# Nanobody design against a LytTr DNA-binding domain

The target is a LytTr DNA-binding domain-containing protein from Bacteroidota.

Target sequence: MTHIRLPGYESPVLINSILWMEGEANYTRIHHVDGCVSLVTKPLNYFTSFAGLVRVHRSAIVNSVYVHRLAYTKGRWGWVYLVNGKVVAVSRTYLPLLISLFPHGPIEEAM

Starting nanobody, numbered sequentially along the chain: DVQLQASGGGSVQAGGSLRLSCVASQNVYDMLMMGWYRQVPGSQRERVALITKVVAVYAGSVEGRFTISRDNAKNSIYLQMNNLKPEDSAVYYCRAVKDNVYWGQGTQVTVSS

All structures and shifts in binding described here come from computation, and none has been checked by experiment.

## Round 1: V97M

What happens when the binder's CDR3 Val97 becomes a longer, flexible methionine?

The swap is predicted to destabilize the complex severely. Valine rests against the target's Asn16 and Val65, whereas the variant has no reliable placement. The site may suit only a compact side chain.

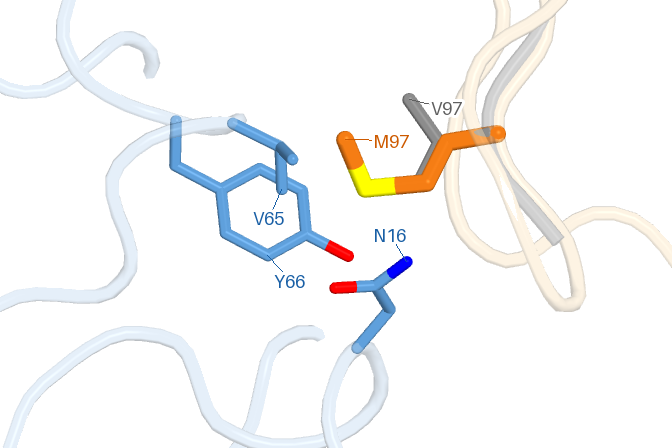
V97M overlaid on the parent's pose near target Asn16, Val65 and Tyr66, with the old side chain gray, the new one orange and target residues blue. Throughout, dashed lines are the polar contacts of just the one model drawn; the discussion ignores those that don't recur across predictions.

## Round 2: L32N, V54I, R95N, V101F

How do swaps across all three binder loops fare together?

A large destabilization is predicted. In the parent, Leu32 lies against target Asn16 and Ser17, Val54 grazes Val33, and Arg95 and Val101 skim Val65. The variant cannot be positioned with confidence, and no single swap can be blamed.

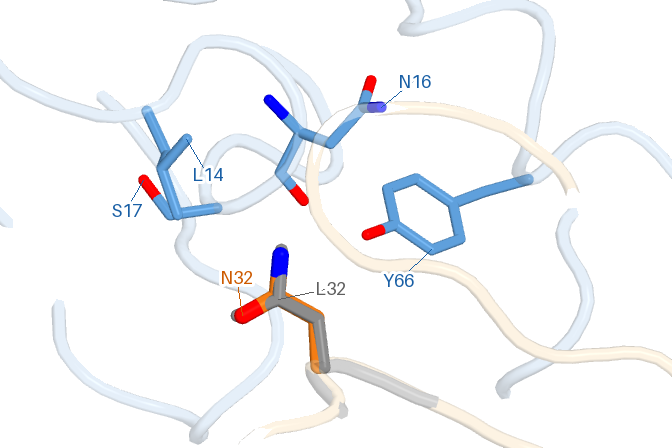
L32N overlaid on the parent's pose beside target Leu14, Asn16, Ser17 and Tyr66.

## Round 3: L32I, L50V, R95H, N100E

What follows from two conservative hydrophobic swaps and two charge changes in CDR3?

Predicted stability is essentially unchanged. Binder Ile32 keeps target Asn16 and trades Ser17 for Val33 and Tyr66. Val50 still brushes Val83, His95 loses the faint touch on Val65, and Glu100 settles against Thr2.

The binder's Arg47 gains a hydrogen bond to Val65's backbone while its Lys98 loses one to Asn16. Gains and losses may cancel, and the parent stays.

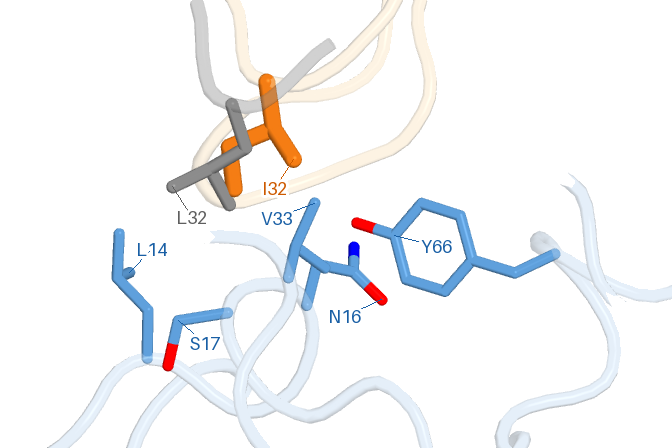
L32I among target Leu14, Asn16, Ser17, Val33 and Tyr66.

## Round 4: R95P

Can proline replace the binder's Arg95 at the base of CDR3?

Proline is predicted to destabilize the complex sharply, leaving no dependable pose. Arginine only grazes target Val65, so the likelier cause is structural: proline restricts the backbone and lacks an amide hydrogen, which could distort the loop.

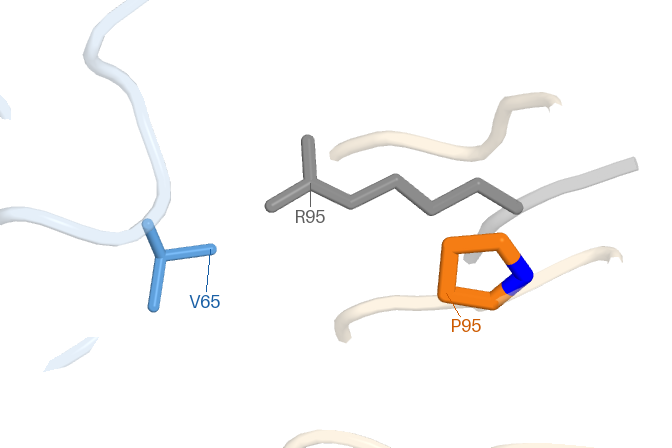
R95P near target Val65.

## Round 5: V97H

How does a polar ring fare in place of the binder's Val97?

The complex is predicted to be far less stable. Valine's fit against target Asn16 and Val65 gives way to an uncertain placement. Like methionine, histidine is larger and lacks valine's branch next to the backbone, so shape may be the shared problem.

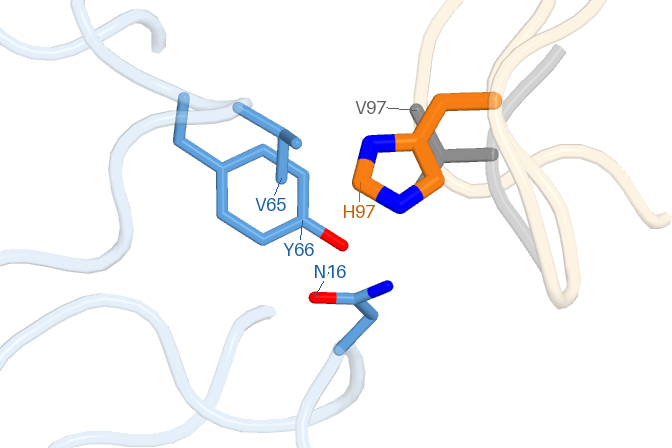
V97H beside target Asn16, Val65 and Tyr66.

## Round 6: L50N

What does a small amide do in place of the binder's CDR2 Leu50?

It is predicted to stabilize the complex greatly, and this variant becomes the parent. Leucine only brushes target Val83, and asparagine makes no consistent target contact, so the contacts do not explain the gain. An indirect effect on how CDR2 sits is possible.

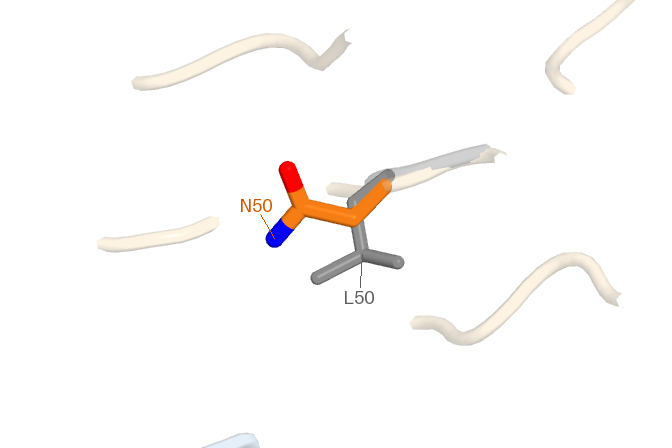
L50N, with the old binder overlaid on the new pose and no target residue near enough to draw.

## Round 7: L32G, T52I, V55Q, V97F

What if the binder loses its CDR1 leucine side chain and takes larger residues in CDR2 and CDR3?

The prediction is a steep loss of stability, with no trustworthy pose. In the parent, Leu32 and Val97 both meet target Asn16, while Thr52 skims Val83 and Val55 skims Val83 and Asn84. Glycine could leave a gap and phenylalanine could crowd the site, though their effects cannot be separated from the others.

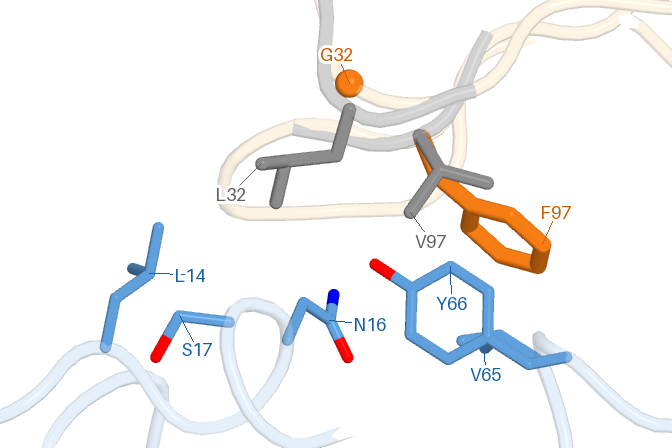
V97F and L32G overlaid on the parent's pose near target Leu14, Asn16, Ser17, Val65 and Tyr66.

## Round 8: V101K

How does a positive charge fare at the binder's CDR3 position 101?

Lysine is predicted to destabilize the complex. It presses against target Val65, which valine only grazes, so closer contact alone is not enough. Its charge or length may be unwelcome here.

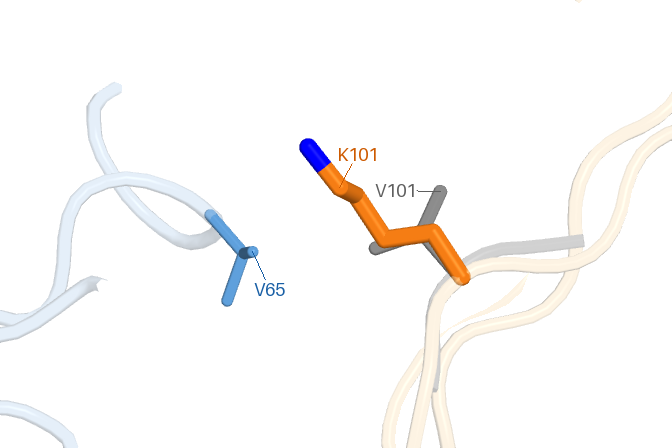
V101K beside target Val65.

## Round 9: Y58F

Does the hydroxyl of the binder's CDR2 Tyr58 matter?

Removing it leaves predicted stability about level, and the parent is retained. Both rings make only glancing contact with target His68, suggesting that the hydroxyl contributes little.

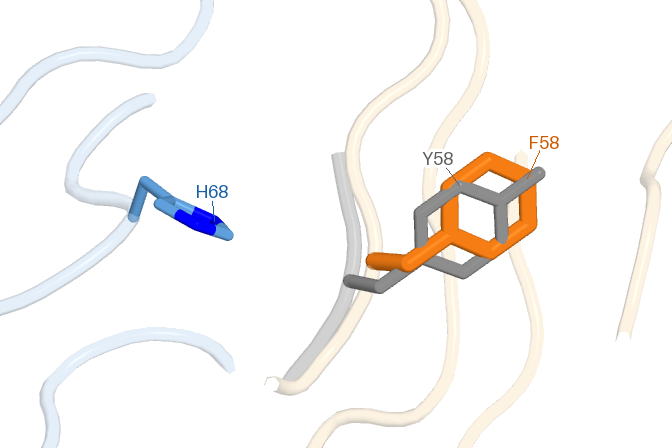
Y58F near target His68.

## Round 10: K98T

What happens when the binder's CDR3 Lys98 becomes a short, neutral threonine?

The swap is expected to destabilize the complex. Both residues hydrogen-bond to target Asn16 through their backbone, so that contact cannot account for the loss. Threonine's branching might alter the loop's preferred shape.

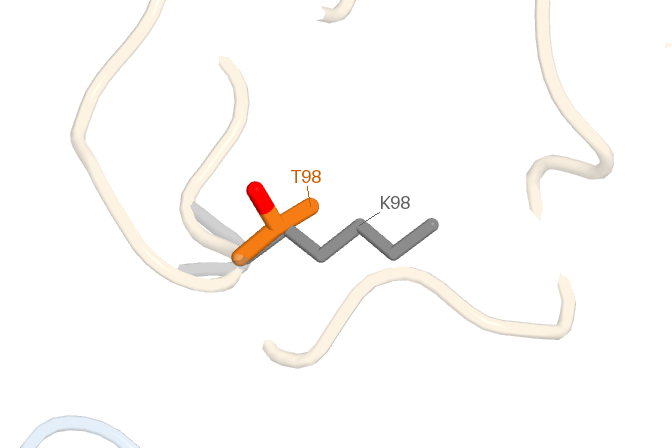
K98T, with no target residue close enough to draw.

## Round 11: T52N, R95K, V97L, N100F

How does the binder respond to three modest swaps and a new aromatic ring in CDR3?

Together they are predicted to be strongly destabilizing, and the pose becomes uncertain. The parent's Thr52 lightly touches target Val83, Arg95 skims Val65, and Asn100 skims Thr2 and Asn16. Val97 sits more firmly against Asn16, and earlier rounds make its replacement a suspect, though an unproven one.

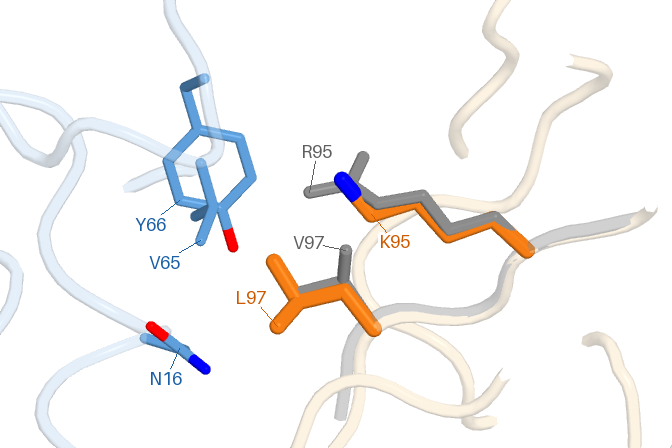
V97L and R95K overlaid on the parent's pose near target Asn16, Val65 and Tyr66.

## Round 12: T52L, A56I, D99E, N100R

What comes of adding hydrophobic bulk to the binder's CDR2 and longer, charged side chains to CDR3?

The set is predicted to stabilize the complex, and all four swaps enter the parent. Leu52 grazes target Val33 and Asn84, where threonine grazed Val83. Position 56 still has no lasting contact. Glu99 preserves aspartate's contact with Thr2 and backbone hydrogen bond to Asn16, while Arg100 brushes only Asn16.

Elsewhere, binder Leu32 gains target Ser17, Asn50 gains Val83, and Val57 moves from His68 to Asn84. Binder Gln44 loses His104, and Arg47 loses its bond to His68's backbone. The benefit may come from this resettling, but no swap earns individual credit.

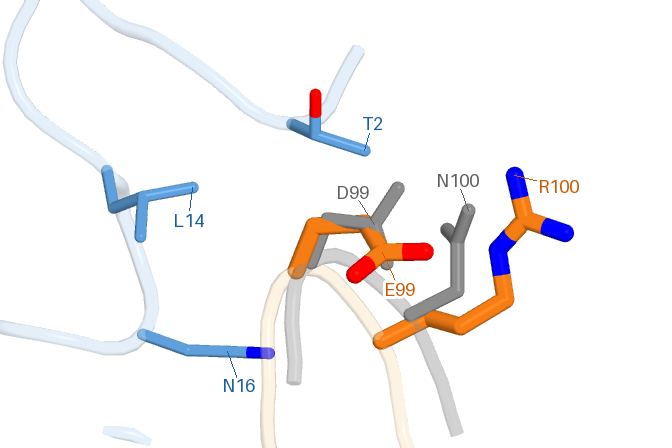
D99E and N100R near target Thr2, Leu14 and Asn16.

## Round 13: L52P

Can the binder's CDR2 accommodate proline at position 52?

A major destabilization is predicted. Proline keeps leucine's faint contact with target Val33 but loses Asn84, while binder Val54 comes against Asp34. Such small changes hardly explain the loss, which may instead reflect strain in the loop backbone.

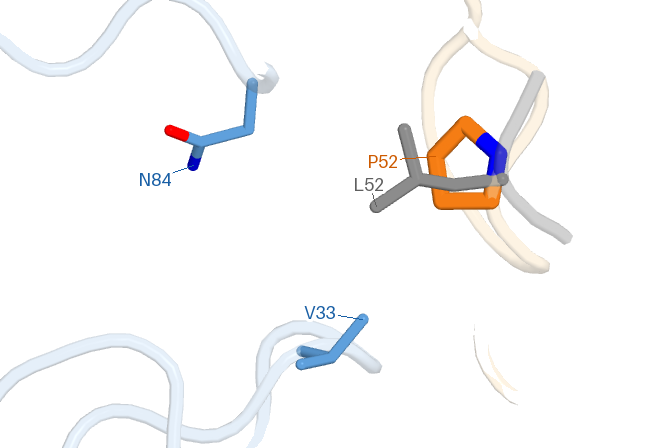
L52P near target Val33 and Asn84.

## Round 14: L32I, N50I, V97I, K98E

What do three isoleucines and a CDR3 charge reversal do to the binder?

They are predicted to destabilize the complex substantially. Ile32 trades target Ser17 for Leu14 and Val33, Ile97 adds Val65, Ile50 keeps Val83, and Glu98 keeps the backbone bond to Asn16.

Binder Leu52 gains Tyr66 and Val83 as Met33 loses both, and Arg47's hydrogen bond shifts from His68 to Val83's backbone. Displacing Met33 or giving up Asn50 could be costly, but neither is tested alone here.

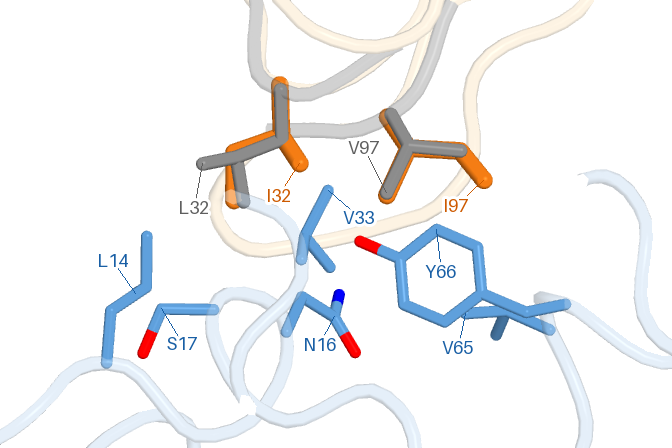
L32I and V97I among target Leu14, Asn16, Ser17, Val33, Val65 and Tyr66.

## Round 15: E99Q

What if the binder's CDR3 Glu99 keeps its shape but loses its charge?

Predicted stability falls sharply. Glutamine retains both the contact with target Thr2 and the backbone bond to Asn16. Binder Leu32, Asn50 and Val57 lose Ser17, Val83 and Asn84 respectively, while Gln44 gains His104 and Leu52 gains Val83. Since earlier parents carry aspartate here, the negative charge may matter, although no salt bridge is seen.

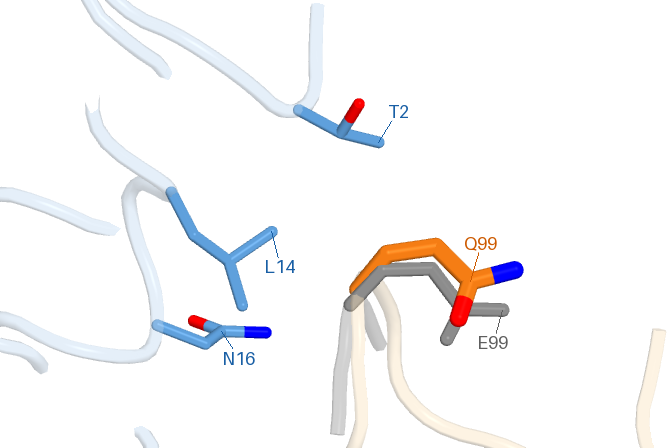
E99Q near target Thr2, Leu14 and Asn16.

## Round 16: L32Q

How does polar glutamine fare in place of the binder's CDR1 Leu32?

It is predicted to destabilize the complex heavily. Gln32 keeps target Asn16 and Ser17 and adds Leu14, but burying an amide without a hydrogen-bond partner could be costly. Binder Arg47 also switches its bond from His68 to Val83's backbone, Asn50 loses Val83, and Lys53 and Val54 reach Asp34.

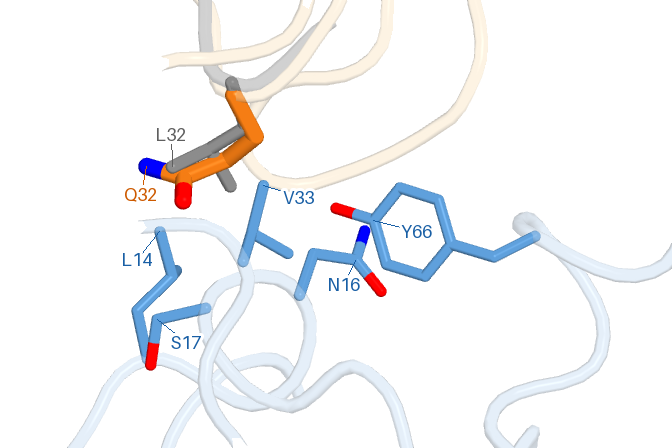
L32Q among target Leu14, Asn16, Ser17, Val33 and Tyr66.

## Round 17: V101D

How does a negative charge fare at the binder's CDR3 position 101?

Aspartate is predicted to stabilize the complex and is carried forward. Like valine in this parent, it lies against target Val65. Binder Leu52 gains Val83 and Val97 gains Val65, while Leu32 loses Ser17. Given lysine's result in an earlier parent, a short acidic residue seems preferred, though no charged target partner is evident.

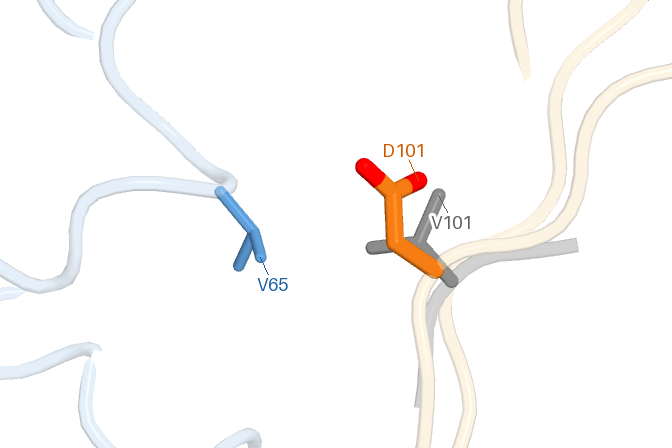
V101D beside target Val65.

## Round 18: M33I

Can branched isoleucine stand in for the binder's CDR1 Met33?

The swap is predicted to be highly destabilizing. Both residues contact target Tyr66 and Val83, but binder Val97 and Asp101 now lose Val65, and Leu52 shifts from Val83 to Asn84. Methionine's flexibility may let the surrounding loops seat more closely.

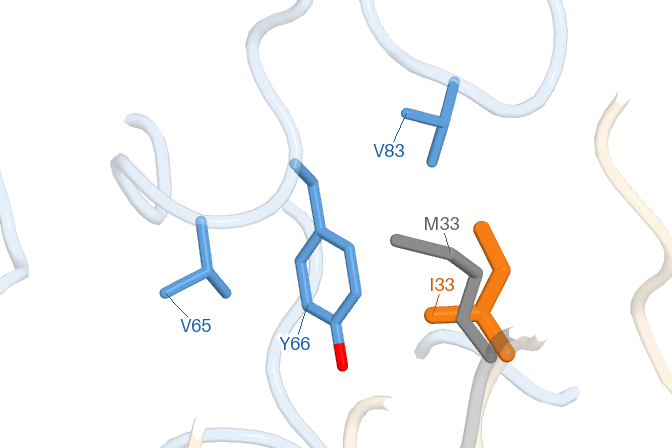
M33I near target Val65, Tyr66 and Val83.

## The resulting design

The best design comes from round 17 and carries L50N, T52L, A56I, D99E, N100R and V101D. Its complex is modelled with confidence and is predicted to be far more stable than the starting one.

Final sequence: DVQLQASGGGSVQAGGSLRLSCVASQNVYDMLMMGWYRQVPGSQRERVANILKVVIVYAGSVEGRFTISRDNAKNSIYLQMNNLKPEDSAVYYCRAVKERDYWGQGTQVTVSS

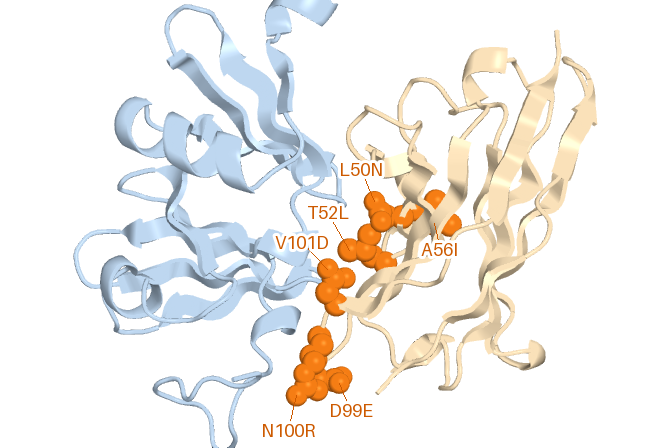
The whole final complex, with the target pale blue, the binder pale orange and side chains that differ from the start as orange spheres.

## What this target wants from a binder

The predictions favor nonpolar side chains against the target's Asn16, Val65, Tyr66 and Val83: leucine at binder position 32, flexible methionine at 33 and compact valine at 97. In CDR3, they favor Lys98 and an acidic residue at 99, both bonding to Asn16 through the backbone, and aspartate at 101 beside Val65. Binder Glu99 and Arg100 cover target Thr2, and Arg95 bonds to Val65's backbone.

In CDR2, asparagine is favored over leucine at 50, the largest predicted gain from a single swap. Binder Asn50 and Leu52 meet target Val83, Val54 meets Asp34, and Val55 and Val57 meet Asn84. The framework's Arg47 and Gln44 add modelled hydrogen bonds to target His68, Val83 and His104, though neither position is varied.

The predictions argue against larger residues at binder position 97, proline at 52 or 95, glutamine at 32 or 99, isoleucine at 33, threonine at 98 and lysine at 101. Keeping or adding contacts does not by itself make a swap favorable.